Biochemist: The target is a bacterial YdhG-like domain-containing protein: MNPSQDKIESIDAYISQFPLDIQLILKKLRKVIKEAAPESSEKISYQMPTFVLNGNLVHFAAQKKHIGFYPTPSAIIAFEEALKDYKTSKGAIQFPFDKPIPYELVREIVLFRVAENKLK

The starting nanobody, numbered sequentially along its chain, is: QVQLQESGGGLVQAGGSLRLSCAASGNIFRILLTGWYRQAPGKEREFVAGILYSGRTFYADSVKGRFTISRDNAKNTVYLQMNSLKPEDTAVYYCAVLASLSESDSYEELYWGQGTQVTVSS

Backbone model:
């Protein structure tokens, strides 16, 4: 039993718990988010990778068959047309692993969230 | 420095139309996103419409189908065409630009215009 794996306190530690192919997806997702929000900081919140810029910016998590991306309800409403082919809920978007992850759409949503958070 | 100038506000009857303009000037390396926001008296400022560097547009639910955002890159100007106006659209409308000022892209800054008043009478 490795006690350090019971406490995920960094995005690096979070990513390391997954198979190599998933790790590559998560690393690229993290990179795209950081490039869109270079002033953001990283933490773990709700047991998920979390980016912070004047409050919580976005979260993501790897699920069994998809990425859960959590950009807030306002982003999902604003990007409704671009998200029409993805499963969404009030605050979450599912990006299936068996399809290419739409990294440019992620970048755009993060920029919207950066602008929204800088308003405050 | 970056400066934004809104124009095109005014008084209009319900059902009417207005076109707002936001002209950006100054030392800008790259505009990442331009947005329109509005604030009615006693209310929080709310998002209205935006256009990204990619040309993708997005809208608040309350204005979808009635408002259209567009961009003229030659003039560094963004427009908000507001059709089928309602009294609830009465607010000061602000243009905001998320921009980087250098190639390094290590810092993104949000700039605001002074606002333009839109008043929709019933």
């Amino acid at each position: 039993m490795n006690p350090s794996q019971d406490k995920i306190e960094s995005i690096d530690a979070y990513i390391s718990q997954f198979p190599l192919d998933i790790q590559l997806i998560l690393k690229k997702l993290r990179k795209v988010i950081k490039e869109a929000a270079p002033e953001s900081s990283e933490k773990i919140s709700y047991q998920m990778p979390t980016f912070v810029l004047n409050g919580n910016l976005v979260h993501f998590a790897a699920q069994k068959k998809h990425i859960g991306f959590y950009p807030t309800p306002s982003a999902i409403i604003a990007f409704e047309e671009a998200l029409k082919d993805y499963k969404t809920s009030k605050g979450a978007i599912q990006f299936p692993f068996d399809k290419p992850i739409p990294y440019e759409l992620v970048r755009e949503i993060v920029l919207f969230r950066v602008a929204e958070n800088k308003l405050k | 420095q970056v400066q934004l100038q809104e124009s095109g506000g005014g008084l209009v009857q319900a059902g009417g139309s207005l076109r707002l303009s936001c002209a950006a000037s100054g030392n800008i390396f790259r505009i990442l996103l331009t947005g329109w926001y509005r604030q009615a008296p006693g209310k929080e400022r709310e998002f209205v419409a935006g256009i990204l560097y990619s040309g993708r547009t997005f809208y608040a639910d309350s204005v979808k189908g009635r408002f259209t955002i567009s961009r003229d890159n030659a003039k560094n100007t963004v427009y908000l065409q507001m059709n089928s106006l309602k009294p609830e659209d009465t607010a000061v409308y602000y243009c905001a630009v998320l921009a980087s000022l250098s190639e390094s892209d290590s810092y993104e800054e949000l700039y605001w215009g002074q606002g333009t008043q839109v008043t929709v009478s019933s």

Structural biologist: Every structure and outcome here is a computational prediction, with no measurement behind it.

Biochemist: How do L52F and Y53D together affect the starting binder?

Structural biologist: The pair probably outperforms it and becomes the incumbent. In CDR2, F52 puts a larger hydrophobic surface against the same target residues as leucine: F79, E108 and L111. Y53 hydrogen-bonds to target E104 and R107 and touches L111, whereas D53 forms a salt bridge with that arginine, despite the nearby negative E104. Binder L33 loses target F112. Either replacement could supply the gain.

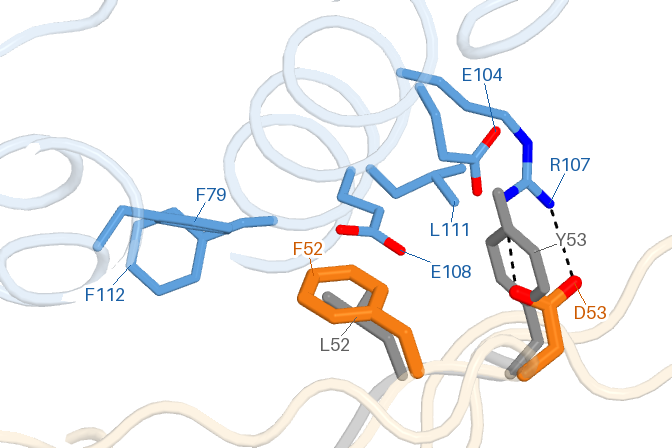
L52F and Y53D, with old side chains gray, new ones orange, and target residues including F79, R107 and L111 blue. These views use one predicted model apiece and draw its polar contacts as dashes; only those that persist from model to model count as bonds in the text.

Biochemist: Gain, loss or no change from F52M with L98F?

Structural biologist: A large predicted loss. M52 keeps target E108 and L111 but gives up F79, while position 98 in CDR3 meets target L111 and V114 with either side chain. Lost aromatic packing may matter, as may the extra bulk at 98; this step cannot separate them.

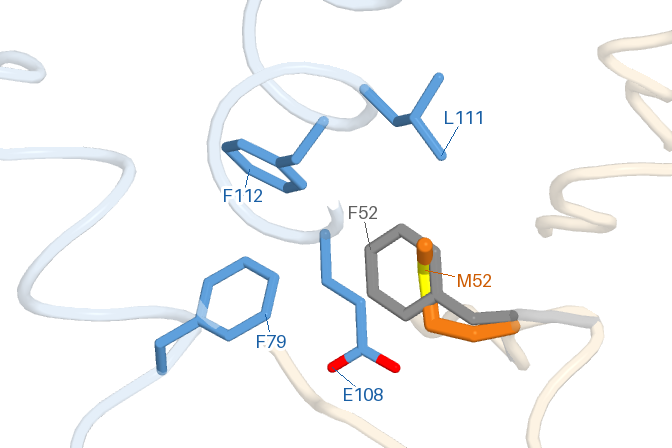
F52M beside target F79, E108, L111 and F112.

Biochemist: Compared with the incumbent, does S54T improve predicted binding?

Structural biologist: No, it is on a par, so serine stays. Both residues offer a hydroxyl from CDR2 and hydrogen-bond to target E108, and threonine's extra methyl seems to add little.

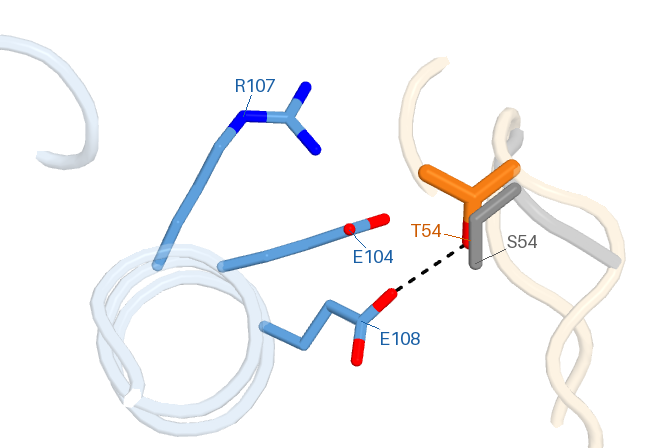
S54T near target E104, R107 and E108.

Biochemist: Where does F52K land relative to the incumbent?

Structural biologist: Far below it in the prediction. F52 rests against target F79, E108 and L111, but the lysine variant cannot be placed reliably, so its contacts are unknown. Burying a charge in this largely hydrophobic patch is plausibly costly, even with a glutamate nearby.

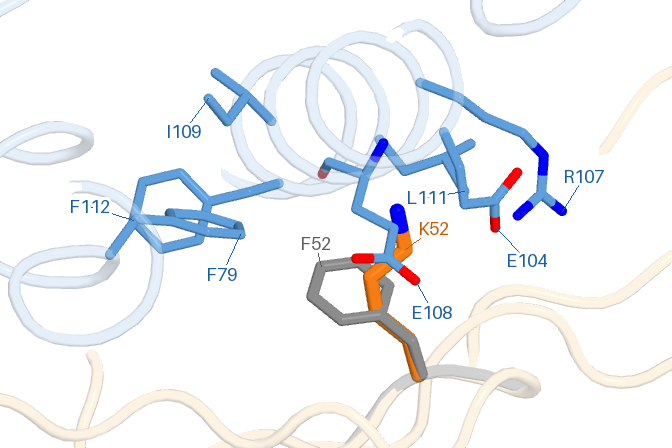
F52K overlaid on the earlier design's pose, near target F79, E108 and L111.

Biochemist: Is L110I likely to gain or lose affinity?

Structural biologist: Likely neither; predicted affinity holds, and leucine stays. In CDR3, L110 lies against target K118. The branched isomer also reaches A115 and L119, while binder F47 loses target F112, so the contacts shift without evident benefit.

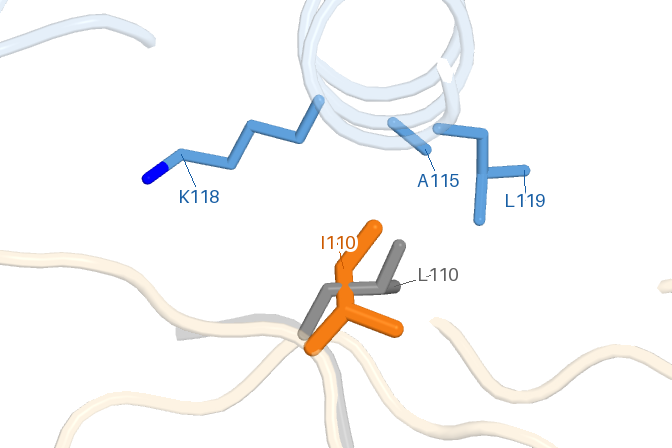
L110I beside target A115, K118 and L119.

Biochemist: Does L32I with Y59W improve or worsen modelled binding?

Structural biologist: It worsens it greatly in the prediction. Position 32 in CDR1 keeps target L111, and position 59 in CDR2 only grazes target I77 and A78 either way. Binder E108 loses target P38, and binder D53 is no longer close to target E104. These small shifts do not explain so large a drop.

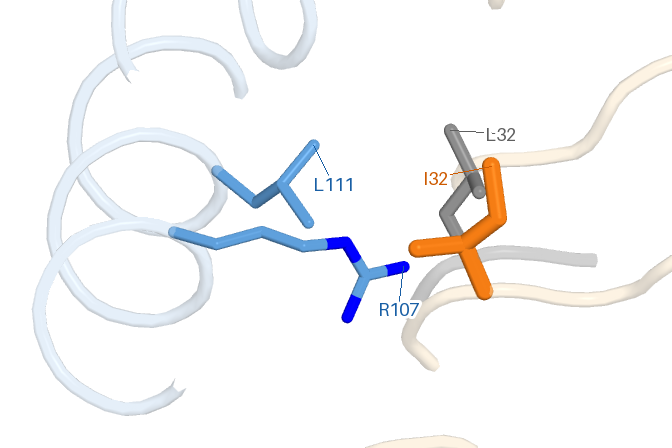
L32I near target R107 and L111.

Biochemist: Evaluate R56Q against the incumbent.

Structural biologist: It probably underperforms. R56 in CDR2 lies along target E108 and forms a salt bridge with it. Neutral glutamine keeps the contact but loses the bridge, suggesting that the positive charge is useful here.

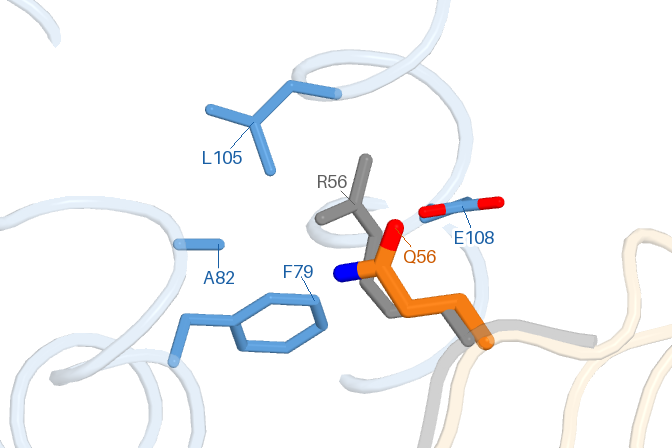
R56Q with target F79, A82, L105 and E108.

Biochemist: Gain, loss or no change from S54Y plus S106Y?

Structural biologist: A large computed loss. Y54 trades serine's hydrogen bond to target E108 for packing against target R107. In CDR3, S106 brushes target P38, and tyrosine only skims P38 and E39. Binder D53 also ceases to neighbour target E104. The missing hydrogen bond is a plausible cause, since threonine preserves it and is tolerated, but neither tyrosine is tested alone.

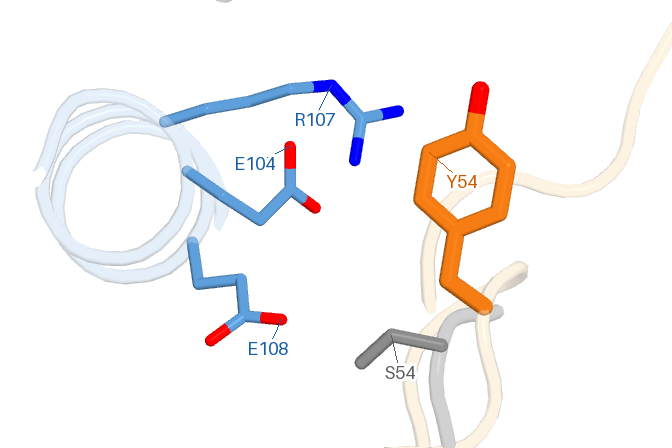
S54Y beside target E104, R107 and E108.

Biochemist: Does E108D on the binder have better predicted binding than the incumbent?

Structural biologist: No, predicted binding declines. This CDR3 glutamate rests on target P38 and makes a backbone hydrogen bond to target K118, though it sits near the like-charged E39. Aspartate makes only glancing contact with these and target A36. The charge is unchanged, so shorter reach is the likely problem.

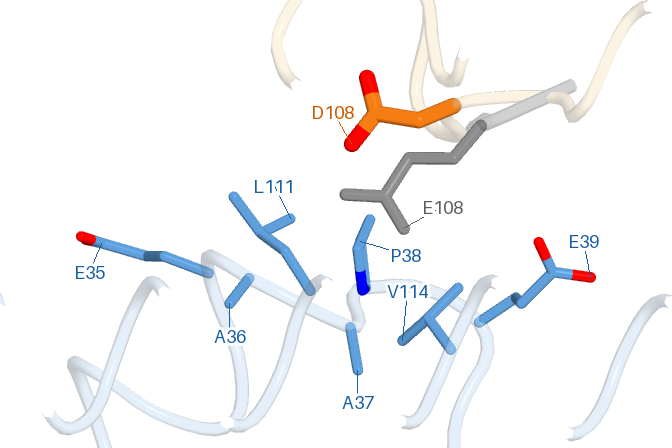
Binder E108D near target A36, P38 and E39.

Biochemist: Where does the binder's Y107R variant land?

Structural biologist: Above the incumbent in the prediction, and it is carried forward. Both side chains lie against target E39 from CDR3, but arginine brings a complementary charge, which may help even though no salt bridge appears. Binder E108 gains a backbone hydrogen bond to target E39, and binder R30 no longer sits near the target's like-charged R107.

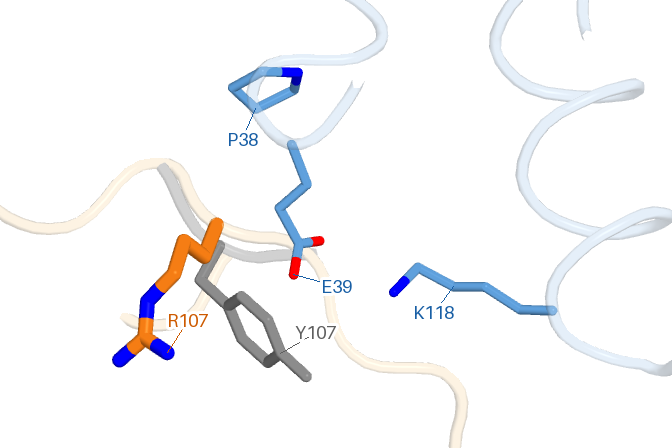
Binder Y107R with target P38, E39 and K118.

Biochemist: Assess whether F58Y is likely to gain or lose affinity.

Structural biologist: Affinity is expected to hold, and the incumbent stays. Either ring at this CDR2 position meets target A78 and F79. Tyrosine adds target F112, but binder R45 loses its hydrogen bond to the backbone of target L119. The hydroxyl brings no clear net advantage.

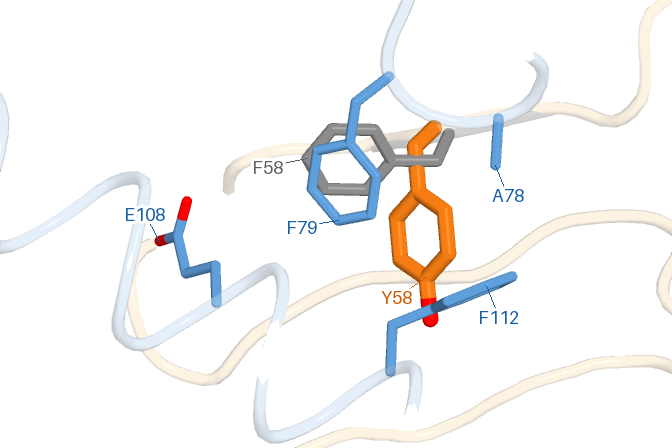
F58Y beside target A78, F79 and F112.

Biochemist: Can you tell me whether D53Y with L110Q improves or worsens predicted binding?

Structural biologist: It worsens the prediction sharply. Y53 regains a hydrogen bond to target E104 and contact with L111, but sacrifices the salt bridge to target R107. Polar Q110 keeps target L119 and loses K118, and binder E108 loses its backbone bond to target E39. Both replacements could contribute.

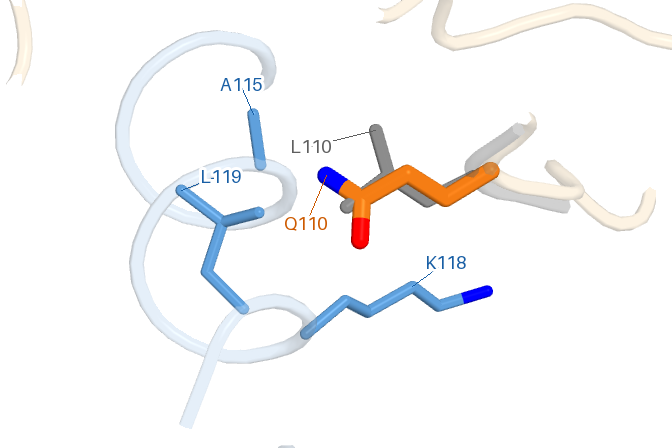
L110Q near target A115, K118 and L119.

Biochemist: How does binder R107G compare with the incumbent?

Structural biologist: It probably underperforms. Arginine lies against target E39, which glycine hardly reaches. Binder E108 loses its backbone bond to that residue, and like charges approach: binder E109 to target E39, and binder R30 to target R107. Losing the side chain may cost both packing and charge complementarity, and may loosen the loop.

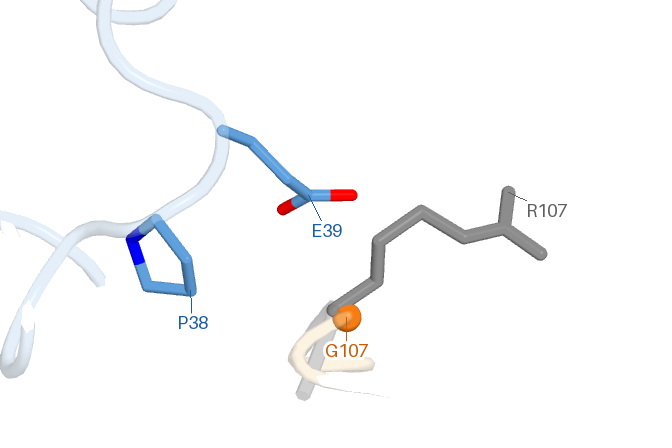
Binder R107G beside target P38 and E39.

Biochemist: Gain, loss or no change from L98V?

Structural biologist: A large predicted loss. Leucine reaches target V114, whereas the shorter valine merely grazes A115. Hydrogen bonds from binder R45 to target L119 and from binder E108 to target E39 also disappear. Being hydrophobic is apparently not enough here; the side chain seems to need leucine's reach.

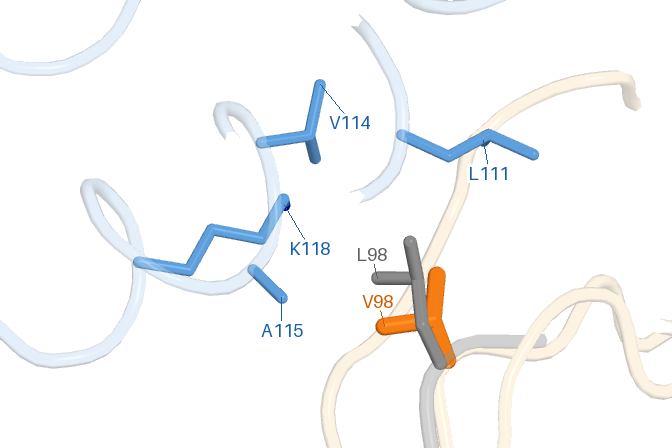
L98V with target L111, V114, A115 and K118.

Biochemist: Does the R56M version improve on the incumbent's computed binding?

Structural biologist: No, computed binding declines. Methionine keeps contact with target E108 and adds F79, but cannot form the salt bridge, and binder R30 comes near target R107. As with glutamine, packing appears not to make up for the missing charge.

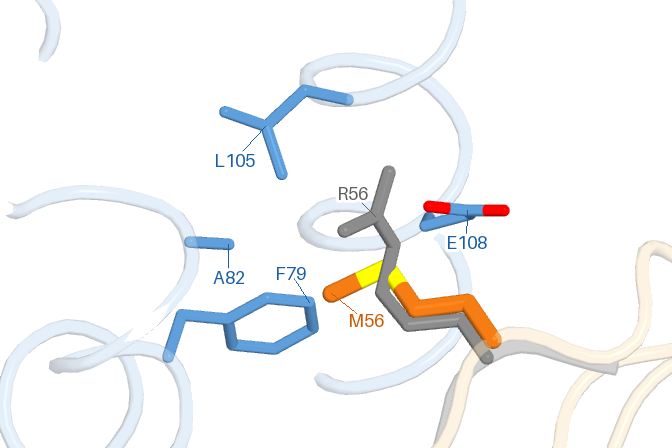
R56M near target F79, A82, L105 and E108.

Biochemist: Where does F58V land relative to the incumbent?

Structural biologist: Above it in the prediction, so valine is kept. It retains the ring's contacts with target A78 and F79. Binder R56 now reaches target F79, while framework D61 touches target I77 and framework K64 hydrogen-bonds to that residue's backbone. Binder R45 and W112 lose target L119. The smaller side chain may let this edge of the nanobody settle closer.

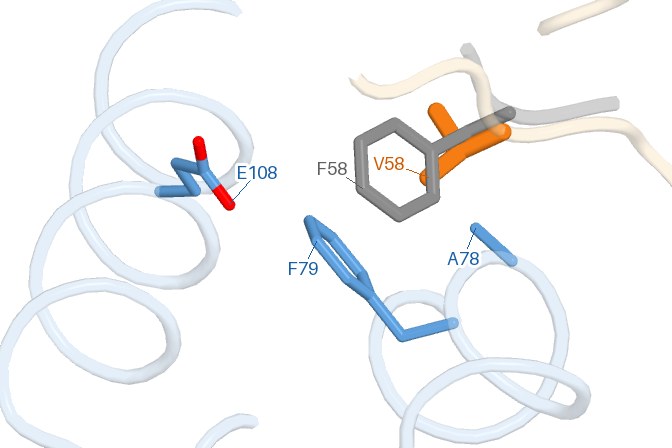
F58V beside target A78, F79 and E108.

Biochemist: Is binder E108F likely to gain or lose affinity?

Structural biologist: Likely neither; modelled affinity holds, and glutamate stays. Phenylalanine keeps target P38 and the backbone bond to K118, and adds A36 and L111. It sheds both the repulsion and the backbone bond with target E39, which binder E109 now approaches. Taken with aspartate, this suggests that reach matters more than charge here.

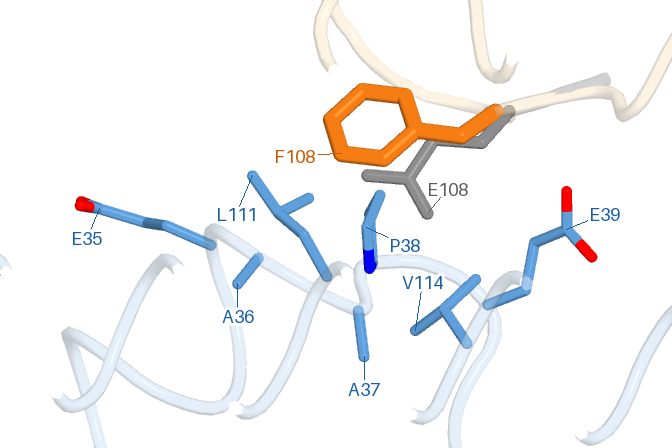
Binder E108F with target A36, P38, E39 and L111.

Biochemist: Which design is best overall?

Structural biologist: The one carrying L52F, Y53D, F58V and Y107R. It is predicted to be far better than the start, with a confidently modelled interface: QVQLQESGGGLVQAGGSLRLSCAASGNIFRILLTGWYRQAPGKEREFVAGIFDSGRTVYADSVKGRFTISRDNAKNTVYLQMNSLKPEDTAVYYCAVLASLSESDSREELYWGQGTQVTVSS

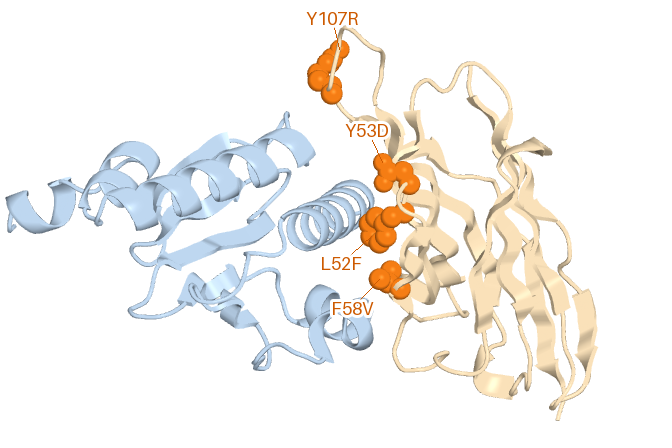
The whole final complex, with the target pale blue, the binder pale orange, and side chains that differ from the start as orange spheres.

Biochemist: What does this target want from a binder?

Structural biologist: The predictions favor a hydrophobic centre bordered by matching charges. In CDR2, that means aromatic F52 against target F79 and L111, and acidic D53 facing target R107, although their gain is only seen jointly. A small hydroxyl side chain at 54 and positive R56 serve target E108, while compact V58 suits target A78 and F79.

In CDR3, they favor L98 reaching target V114, arginine at 107 beside target E39, a residue at 108 long enough to meet target P38, and leucine or isoleucine at 110 against target K118 and L119. They argue against lysine at binder position 52, neutralizing 56, shortening 98 or 108, and removing the side chain at 107. Extra contacts alone do not reliably improve the prediction.